A binding site that mixes charged and greasy side chains poses an awkward chemical problem. The nonpolar parts are best shielded from water, but a binder that covers them risks burying the neighboring charges without a partner. The target here, a dehydrogenase from Desulfurella or possibly one domain of it, offers such a site: a largely helical surface where lysine and acidic residues sit among leucines and a phenylalanine.

The target sequence is: MQTFDITKIINQNAQELENTMKTVFEALLSMTDEEKFNNLKNLIMEVAKNATDDQYVKLCKVNLKLASNLDKETLKAFLKLRMSVSSALPQELAQKDSMLLKQALDESDKSIKQKIEAAM

The binder is a nanobody, and its starting sequence is: QVQLQESGGGLEQAGDSLRLSCAASGLTRNPFATGWFRQAPGKEREFVAYIKRLYGDTYYTNSVKGRFTISRDNAKNTVYLQMNSLKPEDTAVYYCARTLSPGDRTDPSTYDYWGQGTQVTVSS

This is the structural model for those sequences.
């Protein structure tokens, strides 16, 4: 069972957040496909409901950085998973998620943005 | 259905090197970590090294630090143990093992899948 304290996560400084999210990626990406989808969807819904837009964008930027360090095939699979979860969110949350993800990607380092876009 | 197969064991002289491989087949999901354990005659199975799959972080038992290197090739679902400067004390059956979830990666009871083992014998 994987439990995340989202209130703590969204309030961490950048280095603490990167360390925490690396552990989250390691746990998440070792789960079954069903567990991956359900856990990621729940995490995103909690972040969307509890984080300010600035906190949401900060977390997304950290996650994009961590994803950009994955090998190419793992990155493609993760992005496919992430988009499928976005599509399954309630409509208002899906719109917010899409907007803030785009902002996070646009604010990320050029090399991160290029690697993510090439894997899409 | 998951099968782990060690290879590369053999008879070596002290000071020599040997590389073990652990190939996985039948996988339904990616492991959290892969570890090497060893068991000498009359002794308990002991931790040697592990590597996390996603980012490649490693840890070693003290007696092998600086001599052994664990590495992985995720595309081939294979993990390696490079053993340099072998000592007679390294003589053991070497087992690879995989765990699917976070936990104490040095504790053999936390590993979900095990190989059959490969013998390494180091003579003086």
């Amino acid at each position: 069972m994987q439990t995340f304290d989202i209130t703590k996560i969204i309030n961490q400084n950048a280095q603490e957040l990167e360390n925490t999210m690396k552990t989250v990626f390691e746990a998440l990406l070792s789960m079954t496909d069903e567990e991956k989808f359900n856990n990621l969807k729940n995490l995103i819904m909690e972040v969307a409901k509890n984080a300010t837009d600035d906190q949401y964008v900060k977390l997304c930027k950290v996650n994009l950085k961590l994803a950009s360090n994955l090998d190419k095939e793992t990155l493609k699979a993760f992005l496919k998973l992430r988009m499928s979860v976005s599509s399954a969110l309630p409509q208002e949350l899906a719109q917010k998620d899409s907007m803030l993800l785009k902002q996070a990607l646009d604010e990320s380092d050029k090399s991160i943005k290029q690697k993510i876009e090439a894997a899409m | 259905q998951v099968q782990l197969q060690e290879s590369g064991g053999g008879l070596e002289q002290a000071g020599d090197s040997l590389r073990l491989s652990c190939a996985a087949s039948g996988l339904t999901r990616n492991p959290f970590a892969t570890g090497w354990f060893r068991q000498a005659p009359g002794k308990e199975r002991e931790f040697v090294a592990y590597i996390k799959r996603l980012y490649g972080d490693t840890y070693y038992t003290n007696s092998v630090k600086g001599r052994f290197t664990i590495s992985r090739d995720n595309a081939k679902n294979t993990v390696y143990l490079q053993m340099n400067s072998l000592k007679p004390e390294d003589t053991a059956v070497y087992y690879c093992a995989r765990t699917l979830s976070p936990g104490d990666r040095t504790d053999p009871s936390t590993y979900d899948y095990w190989g059959q083992g490969t013998q390494v014998t180091v003579s003086s």

All structures and outcomes below are predictions from a structural model, plausible but never measured. Residues are numbered sequentially along each chain, without an antibody numbering scheme. Each candidate carries a few substitutions in the binder and is compared with the parent, the best design up to that point.

In the starting model, the binder's three loops share the work. In CDR2, L54 and Y55 cover the target's nonpolar patch, while K52 and D57 form salt bridges with the target's E26 and K22. F32 in CDR1 also rests against E26. R29 in CDR1 and L100 in CDR3 each hydrogen-bond to the target's S30.

The first candidate combines F32Y in CDR1 with L54K in CDR2, and it probably binds far less tightly than the parent. The binder's L54 lies against the target's F25, E26, L29 and L70, so lysine brings a charge into mostly oily surroundings. Tyrosine adds a hydroxyl to the ring beside E26. The model finds no reliable bound arrangement, leaving the new contacts unknown and neither substitution singled out.

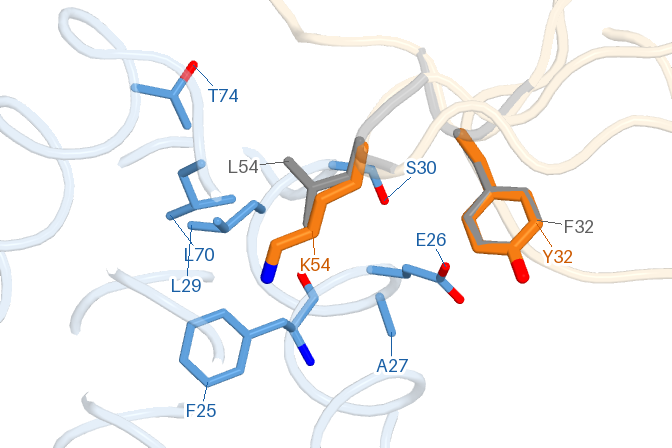
L54K and F32Y laid onto the parent's pose near the target's F25, E26, L29 and L70, with old side chains gray, new ones orange and target residues blue. Dashes in these pictures mark polar contacts in a single prediction; the description keeps to bonds found in a majority of the models.

The binder bearing K52L, Y55H and D57S, all in CDR2, is predicted to engage the target far less tightly than the parent does. Leucine and serine cannot reproduce the salt bridges to the target's E26 and K22. Histidine offers a smaller, more polar ring where tyrosine lies across the target's K22, E26, N69 and L70. With so much of the loop's chemistry changed, it is unsurprising that no convincing pose emerges.

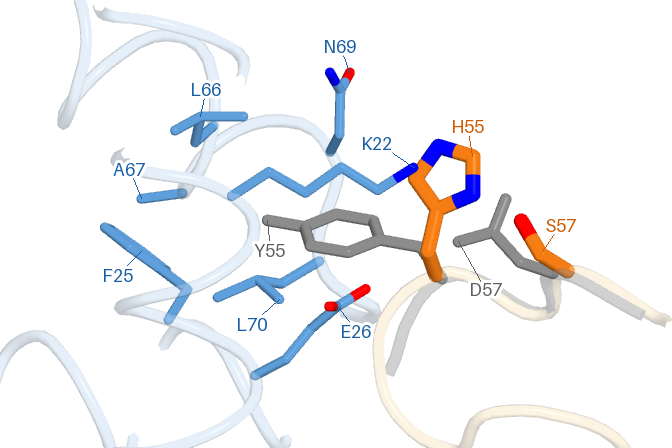
Y55H and D57S laid onto the parent's pose, with the target's K22, E26, N69 and L70.

In terms of predicted binding, the CDR2 pair R53P and L54I is a large step backward. The binder's R53 only grazes the target's T74, but proline restricts the backbone and removes its amide hydrogen. Isoleucine keeps leucine's greasiness while moving the branch closer to the main chain. Either could disturb the loop over the target's F25 and L29, although the placement is too uncertain to tell.

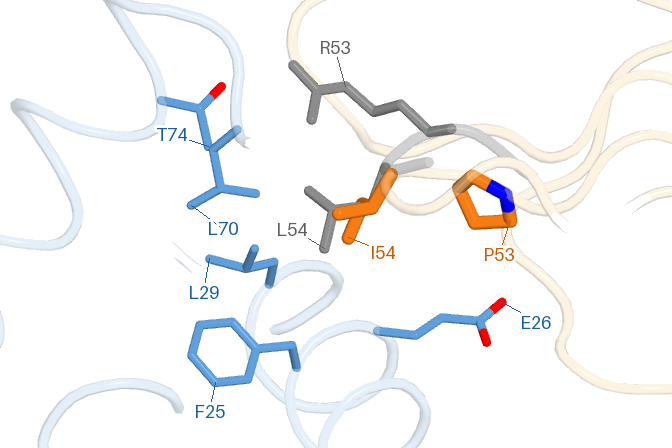
L54I and R53P beside the target's F25, E26, L29, L70 and T74.

The computed call for R29K, Y55N and P102I, one in each loop, is a large loss. The binder's R29 hydrogen-bonds to the backbone of the target's S30 and lies against M31 and T32; lysine keeps its charge but lacks its flat guanidinium group. Asparagine gives up the ring at 55, while isoleucine replaces a proline that just brushes the target's A27. No dependable pose results, and the missing ring is one plausible cause.

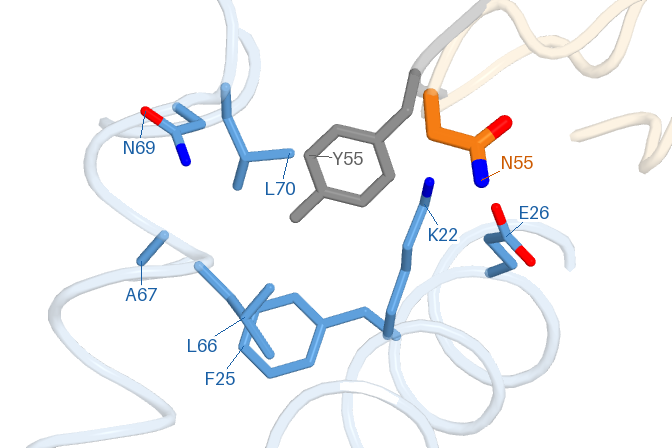
Y55N laid onto the parent's pose among the target's K22, F25, L66, N69 and L70.

Next come N30S in CDR1 and Y55F in CDR2, which probably leave the binder holding the target about as tightly as before. Phenylalanine cannot make tyrosine's hydrogen bond to the backbone of the target's L66, but it packs against K22, F25, L66 and L70. Serine, like asparagine, only skims the target's L29. Elsewhere, the binder's R53 gains a salt bridge to the target's D71 and a hydrogen bond to T74, and framework residue N74 also bonds to D71. The binder's R29 loses its packing on the target's M31 and T32. These changes may offset one another, and the parent stays.

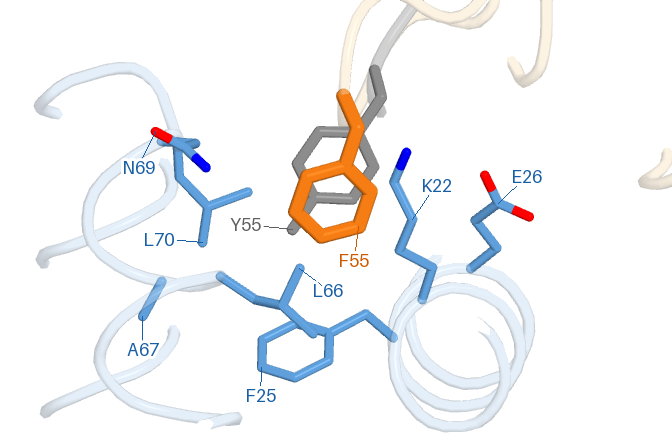
Y55F with the target's K22, F25, L66 and L70.

With R29G in CDR1 and L54Q in CDR2, the binder is expected to engage the target much less tightly. Glycine removes the whole side chain that reaches the target's S30, M31 and T32, and it makes the backbone more flexible. Glutamine puts a polar amide beside the target's F25, L29 and L70, where it may lack hydrogen-bonding partners. The model cannot settle on a complex.

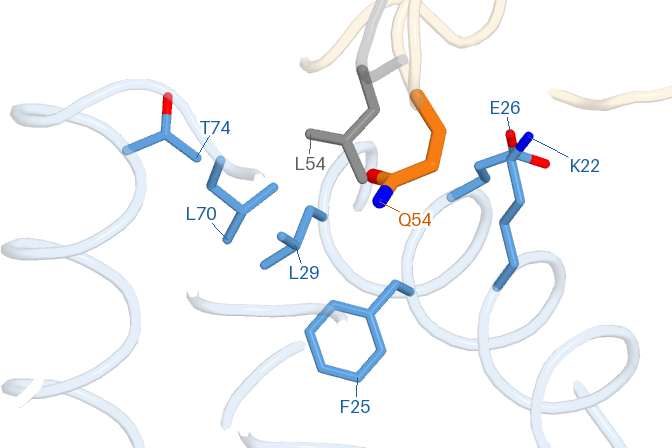
L54Q laid onto the parent's pose near the target's F25, E26, L29 and L70.

For modelled binding, N30F and F32L in CDR1 together with R53G in CDR2 are a major setback. A bulky ring replaces an asparagine at the edge of the target's L29 and S30, the ring against E26 becomes a branched aliphatic group, and the arginine near T74 disappears. This candidate has no trustworthy pose, so its contacts cannot explain the result.

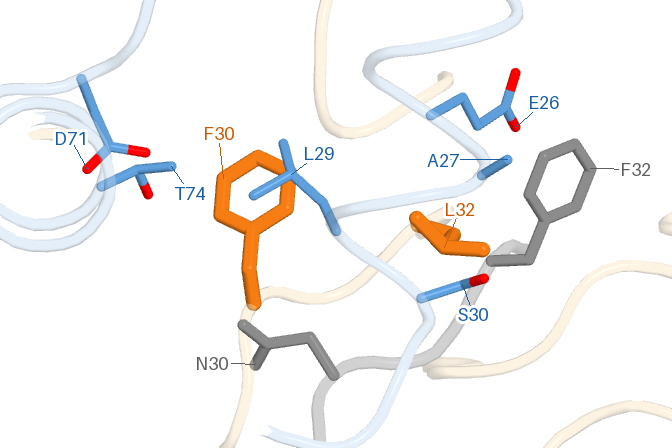
F32L and N30F near the target's E26, L29 and S30.

The prediction for F32I in CDR1 with P102E in CDR3 is a loss. Isoleucine lacks the flat face that phenylalanine presents to the target's E26. Glutamate replaces the rigid proline near the target's A27, bringing a negative charge close to that same acidic residue. Poorer packing and repulsion are both reasonable guesses, but the binder's position is too uncertain to check them.

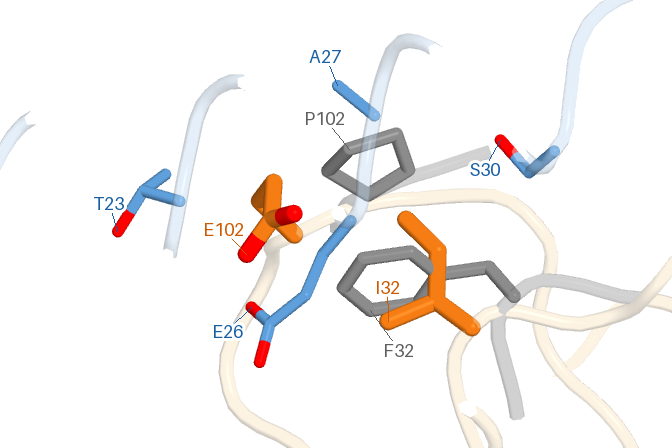
F32I and P102E with the target's T23, E26, A27 and S30.

R29Y in CDR1, joined by K52R and L54Y in CDR2, probably weakens binding greatly. Arginine at 52 could in principle keep the salt bridge to the target's E26, though with a larger head group. Tyrosine at 29 gives up the charged side chain beside the target's S30, and tyrosine at 54 asks for more room against F25, L29 and L70. Crowding may be the trouble, as the model offers no firm placement.

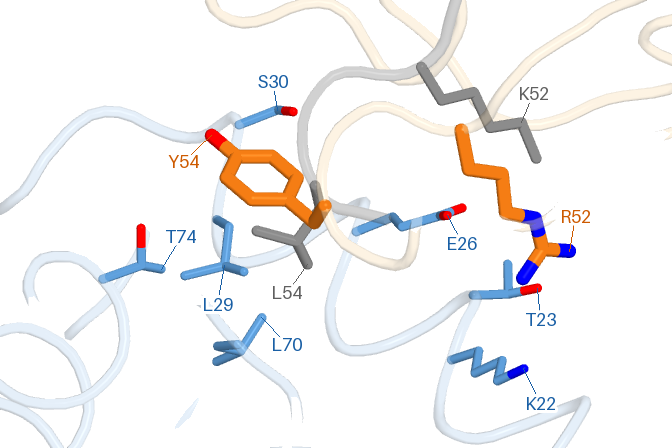
L54Y and K52R beside the target's K22, E26, L29 and L70.

The binder carrying L54A in CDR2 and T106S in CDR3 is predicted to engage the target far more tightly than the parent does. Alanine keeps only the contact with the target's E26, giving up F25, L29 and L70. Meanwhile, the binder's R53 gains a hydrogen bond to the target's T74, its N74 gains one to D71, and its Y55 now also packs against F25 and L66. Position 106 makes no steady contact with either side chain.

One reading is that a small residue at 54 lets the loop sit more snugly, which would fit the poor showing of every candidate with lysine, isoleucine, glutamine or tyrosine there. Still, T106S could contribute indirectly. Both substitutions carry forward into the new parent.

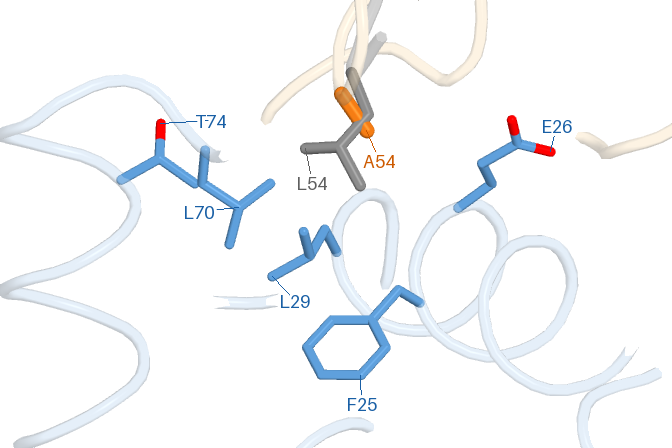
L54A with the target's F25, E26, L29, L70 and T74.

Against this parent, P31Y in CDR1 with P102A and P108E in CDR3 is a large step down in predicted binding. The binder's P31 lightly touches the target's S30, P102 now rests on A27, and P108 has no lasting contact. Prolines can hold a loop in shape while touching little, so replacing three may loosen the binding surface. No credible pose is available to confirm that.

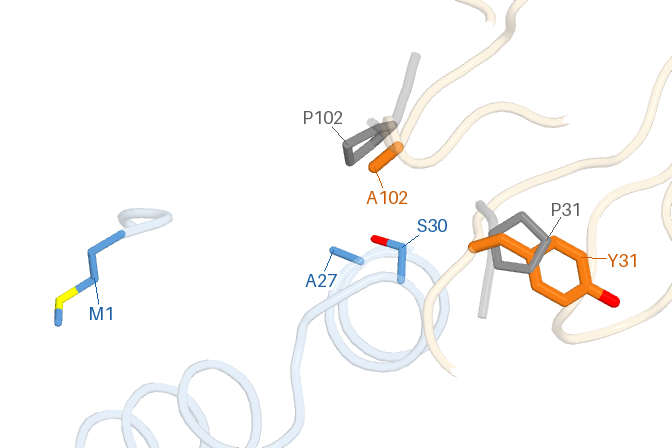
P102A and P31Y near the target's A27 and S30.

The modelled verdict on N30H, D57P and L100V, in CDR1, CDR2 and CDR3 respectively, is a heavy loss. Proline removes the charge that pairs with the target's K22 and constrains the loop. The binder's L100 bonds to the target's S30 through its backbone, which valine could do too, and histidine enlarges a residue that scarcely meets the target. D57P is a natural suspect, but the complex is too poorly defined to assign blame.

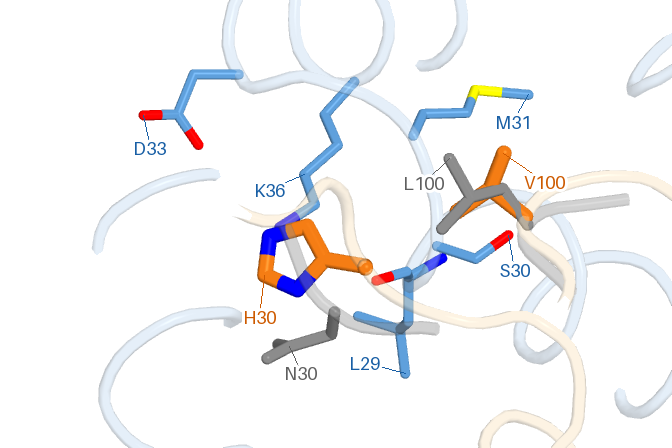
N30H and L100V laid onto the parent's pose near the target's L29, S30 and M31.

N30S and F32Y in CDR1, combined with Y55F in CDR2, probably leave the binder holding the target more tightly. Phenylalanine at 55 drops the hydrogen bond to the backbone of the target's L66 but keeps the packing against K22, F25, E26, L66, N69 and L70, suggesting that the ring matters more than its hydroxyl. Tyrosine at 32 still lies on E26, and serine still just skims the target's L29 and S30.

These contacts do not explain the gain. N30S with Y55F was about neutral earlier, which points toward F32Y, but the parent has changed since then, so the comparison does not isolate it. All three substitutions enter the new parent.

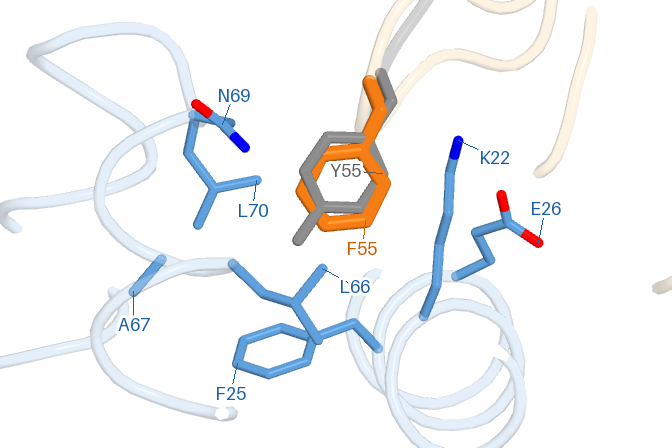
Y55F against the target's K22, F25, E26, L66, N69 and L70.

A binder with Y32F in CDR1, R53K in CDR2 and P108E in CDR3 is computed to engage the target far less tightly. Lysine only brushes the target's T74, where arginine makes a hydrogen bond. Phenylalanine keeps the packing on the target's E26 and adds S30, the binder's P102 settles against A27, and position 108 still makes no steady contact. The added packing apparently does not make up for what is lost, perhaps arginine's bond or tyrosine's hydroxyl.

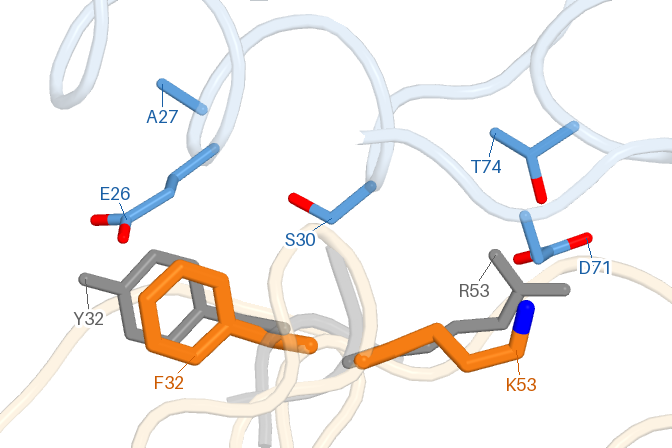
Y32F and R53K with the target's E26, S30, D71 and T74.

In predicted binding, Y32F and R53K with L100I in CDR3 are a long way behind the parent. Isoleucine preserves the backbone bond to the target's S30, and phenylalanine stays on E26, but lysine again makes no hydrogen bond to T74. The binder's K52 loses its packing on E26, while its R29 gains a salt bridge to the target's E35 and its P102 meets A27. Two large losses now share Y32F and R53K, which casts suspicion on that pair without separating them.

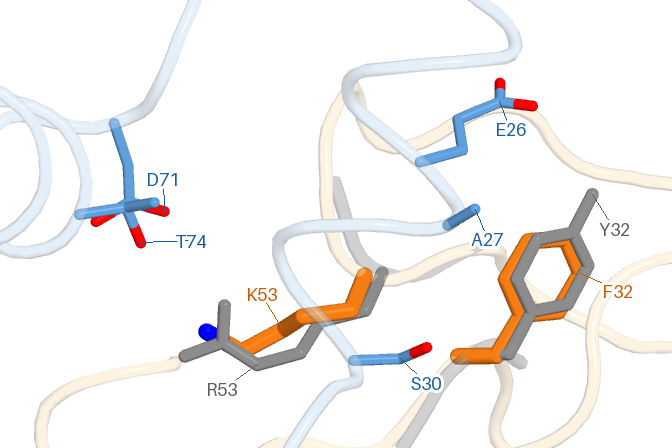
Y32F and R53K near the target's E26, A27, D71 and T74.

The computed call for Y32E in CDR1 and F55W in CDR2 is a steep loss. Glutamate swaps the ring on the target's E26 for a like charge, inviting repulsion. Tryptophan remains aromatic but may be too large for the space between the target's K22, F25, L66 and L70. Both explanations are tentative, since the model finds no stable placement.

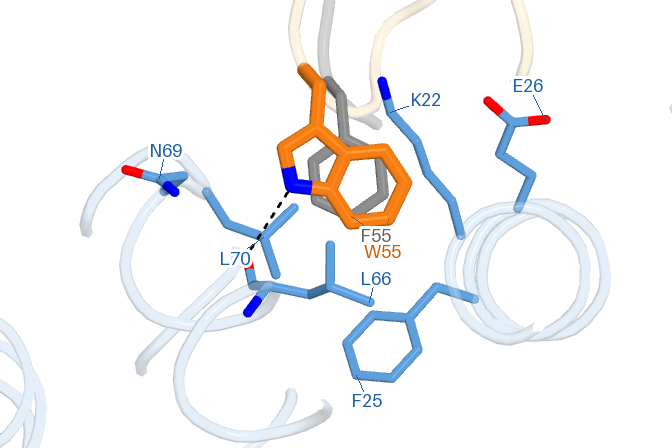
F55W among the target's K22, F25, L66, N69 and L70.

S30F in CDR1 with D57A in CDR2 probably leaves the binder far weaker than the parent. The new phenylalanine packs against the target's L29 and T74, the binder's R53 gains a salt bridge to D71, and its P102 reaches A27. However, alanine abandons the salt bridge to the target's K22, and the binder's R29 slips off M31. Losing that charge pair may outweigh the additions, or the bulky ring may fit less well than its contacts suggest.

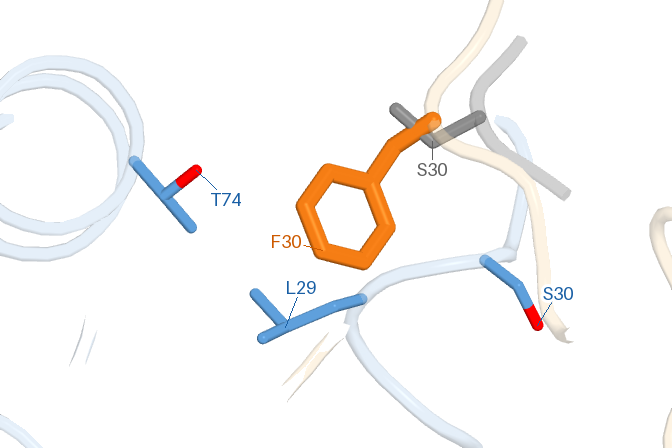
S30F beside the target's L29, S30 and T74.

The best design overall therefore carries N30S, F32Y, L54A, Y55F and T106S. It is predicted to bind far better than the starting nanobody, with a confidently modelled interface.

Its sequence is: QVQLQESGGGLEQAGDSLRLSCAASGLTRSPYATGWFRQAPGKEREFVAYIKRAFGDTYYTNSVKGRFTISRDNAKNTVYLQMNSLKPEDTAVYYCARTLSPGDRSDPSTYDYWGQGTQVTVSS

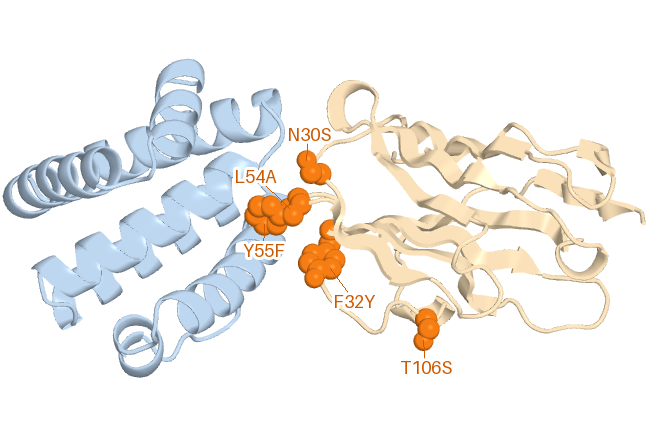
The final complex, with the target pale blue, the binder pale orange and the side chains that differ from the start as orange spheres.

For this target, the predictions favor a binder whose CDR2 sets a phenylalanine at 55 into the patch formed by the target's K22, F25, L66, N69 and L70, with a small alanine beside it at 54. Around that core, they favor lysine at 52 and aspartate at 57 to pair with the target's E26 and K22, and an aromatic residue at 32, tyrosine in the best design, to lie against E26. Hydrogen bonds secure the edges: the binder's R53 to the target's T74, its N74 to D71, and both its R29 and the backbone of its L100 to the target's S30.

The predictions disfavor bulky or polar replacements at 54, a smaller polar residue or tryptophan at 55, large rings at 30, new acidic groups near the target's E26, and removal of the salt bridges or loop prolines. Even lysine in place of the binder's arginines deserves caution. Because every candidate changes several positions, these preferences describe combinations more securely than single residues, but they suggest that this site rewards a close fit over simply adding contacts.